The target is DNA topoisomerase (ATP-hydrolyzing), possibly just one domain of it: MIQLFVAHRHEVLIRKTKYELQQAEKRAHILEGLIIALNNLDAVIELIRGSRTPEDARNGLINNFNLSEIQAKAILDLRLQKLTGLEMDKN

The starting binder is a nanobody, numbered sequentially along its chain: QVQLQESGGGLEQPGGSLRLSCATSGVTGDIPAMGWYRQAPGKQRELVATFVSDGRTLYADFVEGRFTISRDNAKNTVYLQMNGLRPEDTAVYYCHALILDEEHEDYDLYWGQGTQVTVSS

Structure prediction before any mutation:
Amino acid sequence: MIQLFVAHRHEVLIRKTKYELQQAEKRAHILEGLIIALNNLDAVIELIRGSRTPEDARNGLINNFNLSEIQAKAILDLRLQKLTGLEMDKN
Amino acid sequence: QVQLQESGGGLEQPGGSLRLSCATSGVTGDIPAMGWYRQAPGKQRELVATFVSDGRTLYADFVEGRFTISRDNAKNTVYLQMNGLRPEDTAVYYCHALILDEEHEDYDLYWGQGTQVTVSS
Repeated sequence: MIQLFVAHRHEVLIRKTKYELQQAEKRAHILEGLIIALNNLDAVIELIRGSRTPEDARNGLINNFNLSEIQAKAILDLRLQKLTGLEMDKN
Repeated sequence: QVQLQESGGGLEQPGGSLRLSCATSGVTGDIPAMGWYRQAPGKQRELVATFVSDGRTLYADFVEGRFTISRDNAKNTVYLQMNGLRPEDTAVYYCHALILDEEHEDYDLYWGQGTQVTVSS
């Protein structure tokens, strides 16, 4: 009884810890892509604006910056123009 | 609401020094990257330096070791120490921060209003 309970709890802890590590690794991977975009901002904006479709923009980001698909998607979803102190000003 | 407030700009002589500061407020999520861009009249903005929360730093080539970016995590403040100033460093310097939006679980890029740095010729 006690050995089966301990083995079950150990297996549950291992699966939870593995899941949490995988999520942290995914977040870190995406963040690396966003940092690349932040450091090359105008080139990224020009590439996106020059693309005919979202798929072309994603492929361009992958190829020109050596990004993964999930990194390129995150960059395309990034909101680049929030100004501090503005609450939806149209400028 | 998130605010980035720059300070420390001004007028300086060639070879002089300035220290820029950028304080954040209203932030509830992580700030994995902060840094500086600059824009001179008639030019595109350009990266100056980035500080990543894991301690990595990146500098543009034109910095040539003259500027140092640092961050005070306790104050959520990034600094740019600018030494050996040249007339071509004259620009508006903009702080930026990549900030986690906890509600939508994604990241937004925020900008300050800018601080003027002028280096006399």

All structures and outcomes below were computed rather than measured, so they are plausible predictions that remain untested.

## Design 1: L109M

The first replacement was L109M, in the binder's CDR3 loop, and the modelled interface deteriorated. The leucine had nestled against target L38, L41 and L80 while its backbone hydrogen-bonded to that of target R79. Methionine kept only the contact with L38. Elsewhere, binder Y37 and T50 lost hydrogen bonds, and binder R45 lost its salt bridge to target D42.

Methionine is also hydrophobic, but its slender, flexible chain may have filled this leucine-lined patch less well. The starting sequence remained the working design, the best so far and the basis for the next replacement.

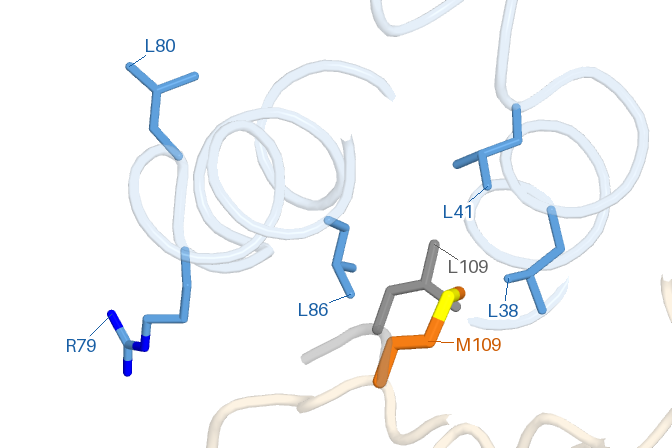
L109M near target L38, L41, R79 and L80, with the old side chain in gray, the new one in orange and target residues in blue. In every panel, a dashed line is a polar contact in that particular model; some don't hold up in repeat predictions, and the text doesn't count them.

## Design 2: S53N

With S53N in CDR2, the modelled interface was essentially unchanged. Neither serine nor asparagine made lasting contact with the target, so exchanging one small polar residue for another had little to act on. Serine stayed.

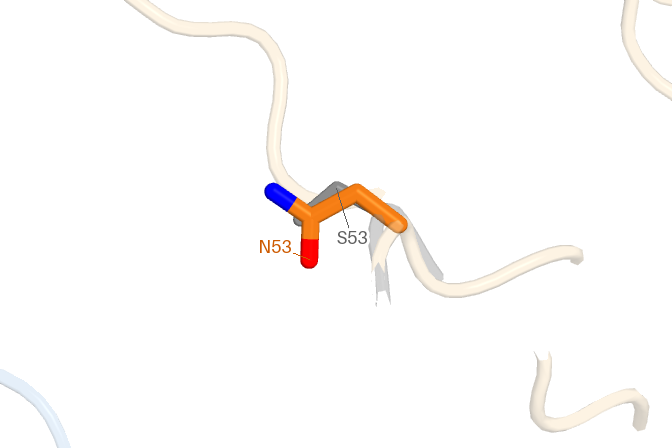
S53N, with no target residue close enough to be drawn.

## Design 3: V52D

Next door in CDR2, V52D made the modelled interface deteriorate. Valine had rested against I35 on a target helix, whereas aspartate only grazed it. The binder shifted, losing the salt bridges from its R45 to target D42 and from its R56 to target E32. A charged group is a poor partner for isoleucine, which probably explains the disruption. The replacement was dropped.

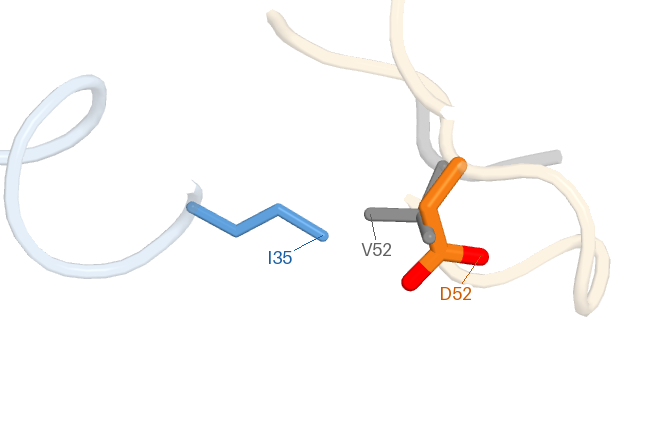
V52D beside target I35.

## Design 4: L109S

The modelled interface also deteriorated with L109S in CDR3. Serine gave up the leucine's contacts with target L38, L41 and L80, instead touching target L78 and hydrogen-bonding to the backbone of K82. The binder moved, and although its Y107 found new contacts, its R45 and D106 lost their salt bridges. Serine was probably too small and polar to hold the hydrophobic patch, and leucine was kept.

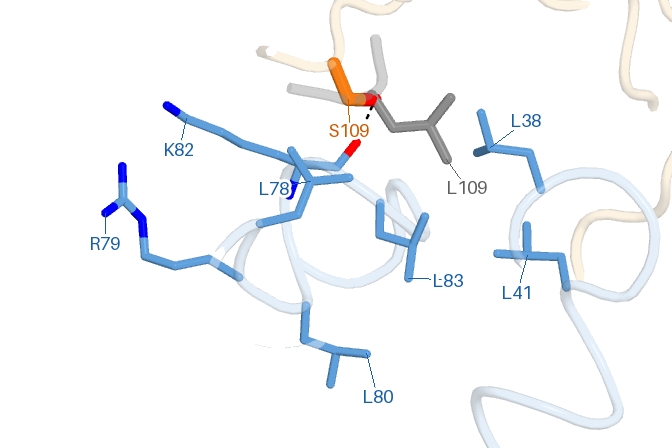
L109S among target L38, L41, L78, L80 and K82.

## Design 5: L98K

L98K, earlier in CDR3, caused the modelled interface to deteriorate sharply. Leucine had lain against target L34, but with lysine the binder could no longer be placed with confidence, leaving no new contacts to interpret. A likely cause is the cost of pushing a charge against a nonpolar helix face. The working design stayed as it was.

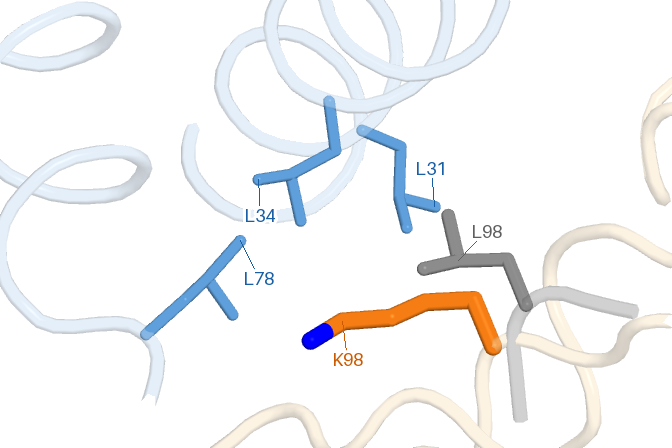
L98K with target L31, L34 and L78.

## Design 6: L109Q

When CDR3 received L109Q, the modelled interface deteriorated. Glutamine leaned on target L78 and K82, abandoning the leucine's hydrophobic partners and its backbone bond to target R79. The binder shifted and picked up contacts with target R27, but lost the salt bridge to target D42. Glutamine is close to leucine in size, which suggests that bulk alone cannot substitute for a nonpolar surface here. It was not kept.

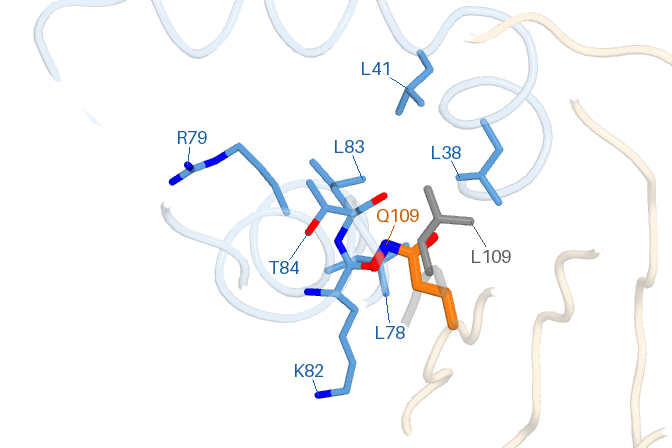
L109Q near target L38, L41, L78, R79 and K82.

## Design 7: V52I, D106G and Y107E

This design combined V52I in CDR2 with D106G and Y107E in CDR3, and the modelled interface deteriorated. Isoleucine preserved the contact with target I35. Glycine removed the salt bridge from position 106 to target R79, while glutamate at 107 still reached target L34 but no longer L31. Binder residues 109 to 111 gained contacts farther along the target, though L109 lost its backbone bond to R79.

The missing salt bridge or the new charge beside a leucine could each have hurt, but their effects could not be separated. None of the three replacements was carried forward.

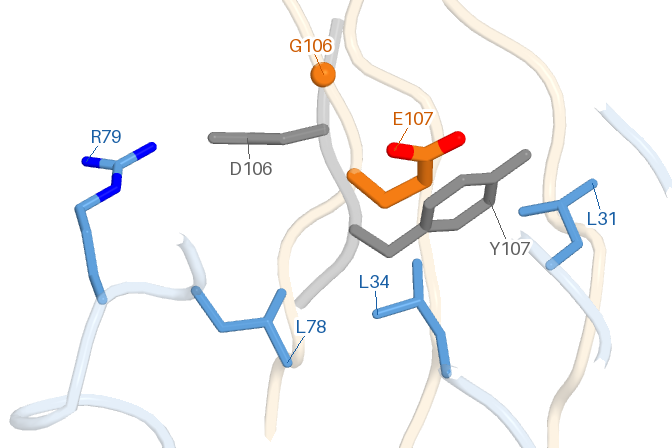
Y107E and D106G with target L31, L34, L78 and R79.

## Design 8: P32E, L100Y and D106Q

P32E in CDR1 came together with L100Y and D106Q in CDR3, and the modelled interface improved. Glutamate at binder position 32 retained the proline's contact with target L31 and added a salt bridge to target R27. Tyrosine at 100 also settled against R27, where leucine had lacked a steady partner. Glutamine at 106 traded the salt bridge with target R79 for a hydrogen bond and side-chain packing.

Binder Y107 gained a backbone bond to R79 and exchanged target L31 for I30, while binder Y37 and T50 lost hydrogen bonds. Arginine pairs well with both carboxylates and aromatic rings, so engaging R27 may have helped, although no single replacement can take the credit. All three entered the working design.

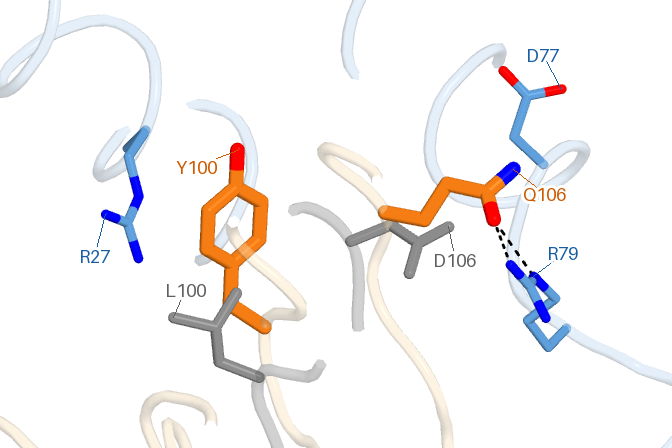
D106Q and L100Y with target R27, D77 and R79.

## Design 9: V52F

Placing V52F in CDR2 made the modelled interface deteriorate. Phenylalanine touched target I35 just as valine had, and binder D54 even moved away from the like charge of target E32. These contacts do not explain the decline, though the ring may have been too bulky for the site. Valine remained.

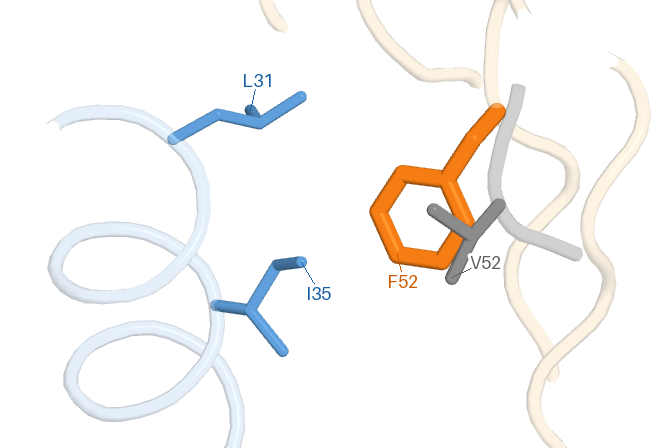
V52F beside target L31 and I35.

## Design 10: D30E

D30E in CDR1 left the modelled interface about where it was. In the working design, the aspartate formed a salt bridge with target R27, whereas the longer glutamate made no steady contact. The bridge was apparently dispensable, perhaps because binder E32 already paired with that arginine. The replacement was not adopted.

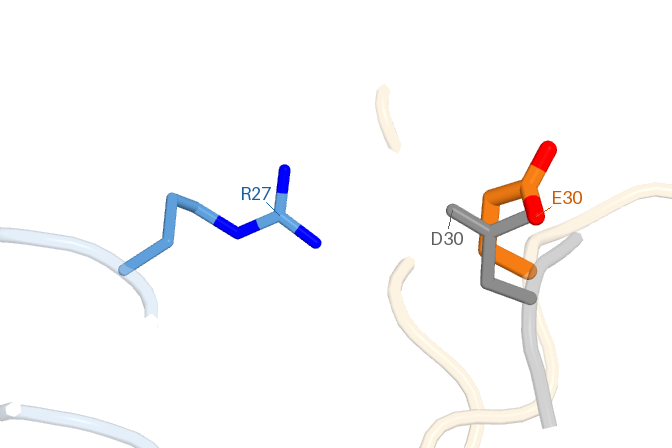
D30E near target R27.

## Design 11: L109F

The modelled interface held steady with L109F in CDR3. Leucine was now touching target L38 and L78. Phenylalanine kept both, added target L80 and made backbone hydrogen bonds with target R79 and Q81, while binder W111 reached target D89. The patch seemed able to accommodate an aromatic ring, but the extra contacts brought no clear advantage, so leucine stayed.

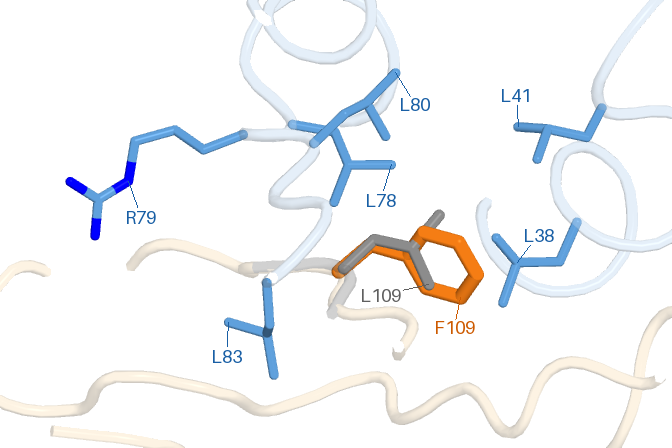
L109F among target L38, L41, L78, R79 and L80.

## Design 12: Y110L

One position along CDR3, Y110L improved the modelled interface. Tyrosine had made no persistent contact, but leucine tucked against target Q81 and L83. Its neighbour, binder W111, gained backbone hydrogen bonds to the same residues.

Target residues 79 to 82 form a short strand, and the smaller side chain may have let the binder lie more closely along it, much as adjacent strands pair in a sheet. L110 joined the working design.

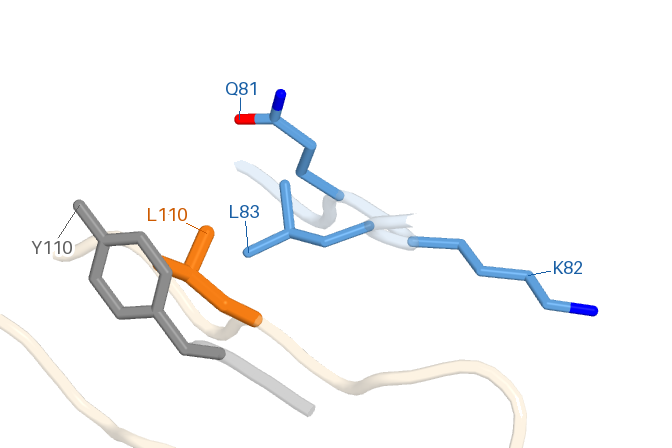
Y110L with target Q81, K82 and L83.

## Design 13: E32K, Y107F and L110P

With E32K in the binder's CDR1 and Y107F and L110P in CDR3, the modelled interface deteriorated severely. Lysine touched target L31 but lost the salt bridge to target R27. Phenylalanine kept the tyrosine's contacts with target I30 and L34, without the backbone bond to R79. Proline only brushed target Q81 and lost L83, and the binder's salt bridge to target D42 disappeared.

Lysine could repel R27, and proline, with its constrained backbone and missing amide hydrogen, suits strand pairing poorly. Either might have contributed, but neither was tested alone. All three replacements were discarded.

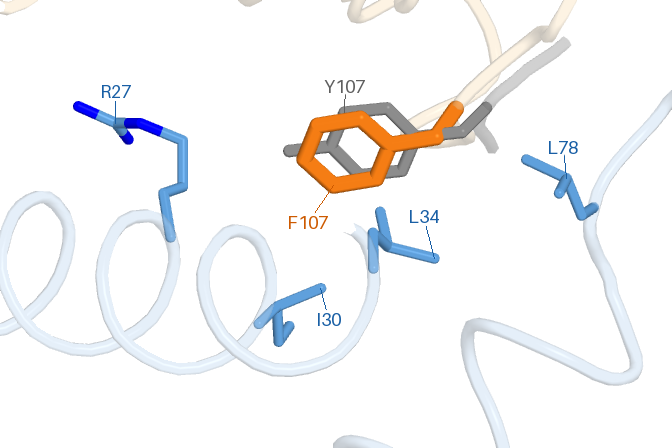
Y107F with target R27, I30, L34 and L78.

## Design 14: L109I

L109I in CDR3 was a conservative replacement, yet the modelled interface deteriorated. Like leucine in the working design, isoleucine touched target L38, L41, L78 and L80 and made backbone bonds with R79 and Q81. Farther away, binder Y37 and T50 regained hydrogen bonds, while binder Y100 left target R27 and binder R45 lost a backbone bond to target D42.

The local contacts offer no explanation, although isoleucine's branch next to the backbone may have subtly altered the fit. Leucine was retained.

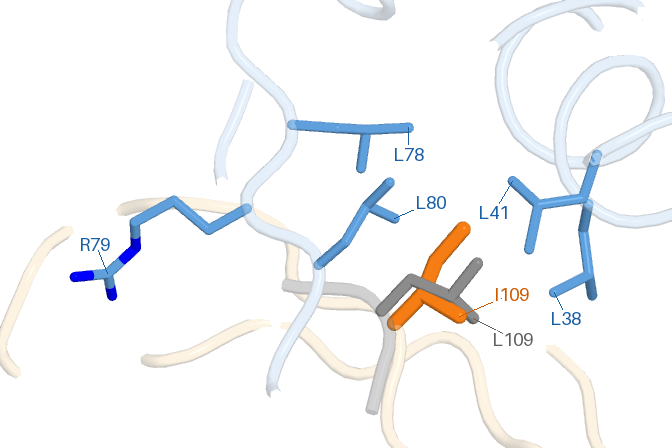
L109I among target L38, L41, L78, R79 and L80.

## Design 15: Y107I, D108K and L110Q

Three CDR3 replacements, Y107I, D108K and L110Q, together made the modelled interface deteriorate. Isoleucine touched target L31 and L34 but lost I30 and the backbone bond to R79. Lysine had no stable partner, whereas aspartate had formed a salt bridge with target R79. Glutamine merely skimmed target K82 in place of the leucine's contacts with Q81 and L83, and the binder shifted.

Reversing a charge beside R79 is a plausible cause, though all three positions lost contacts with the target strand. The working design was unchanged.

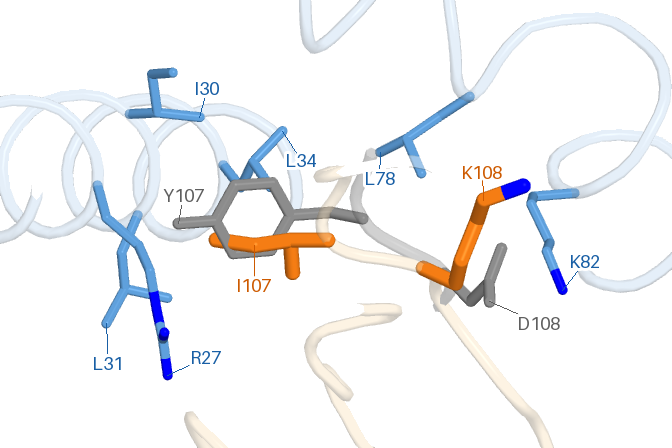
Y107I and D108K with target R27, I30, L31, L34, L78 and K82, the old binder laid onto the new pose.

## Design 16: Y107T

On its own, Y107T in CDR3 improved the modelled interface. Tyrosine had lain against target I30 and L34. Threonine gave those up, hydrogen-bonded to target R27 and touched L78, while preserving the backbone bond to R79. Binder L47 also gained contact with target L38.

Threonine favors extended backbones and offers both a hydroxyl and a methyl group, which may suit a site between an arginine and a leucine. The replacement was kept.

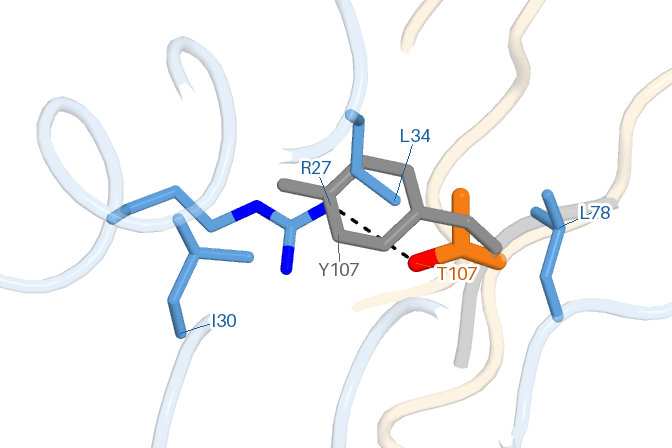
Y107T with target R27, I30, L34 and L78.

## What the predictions favor

Design 16 was the best overall, with a confidently predicted interface that was much improved over the start. It carried P32E, L100Y, D106Q, Y107T and Y110L.

Its sequence: QVQLQESGGGLEQPGGSLRLSCATSGVTGDIEAMGWYRQAPGKQRELVATFVSDGRTLYADFVEGRFTISRDNAKNTVYLQMNGLRPEDTAVYYCHALIYDEEHEQTDLLWGQGTQVTVSS

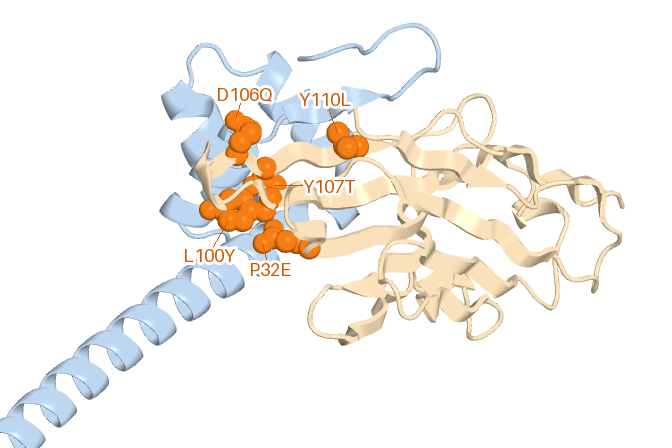
The final complex, with the target in pale blue, the binder in pale orange and side chains that differ from the start as orange spheres.

The predictions favor a binder that covers the target's hydrophobic helix face and pairs with the neighbouring strand. On the helix, that means leucine at binder position 98 against target L34, valine at 52 against target I35, and leucine at 109 among target L38, L41, L78 and L80, where phenylalanine did about as well. Along the strand, binder T107, L109 and W111 supply backbone hydrogen bonds, with threonine preferred to tyrosine at 107 and leucine preferred to tyrosine at 110.

Around this core, the favored design complements the target's charges. Binder E32, Y100 and T107 meet target R27, binder Q106 and D108 meet target R79, and binder R45 and R56 pair with target D42 and E32, respectively. Binder positions 30 and 53 tolerated the conservative replacements tried.

The predictions argue against aspartate or a bulky ring at 52, lysine at 98, and polar residues, methionine or isoleucine at 109. More tentatively, since these appeared only in combinations, they discourage positive charges facing target R27 or R79 and proline in the segment that pairs with the strand.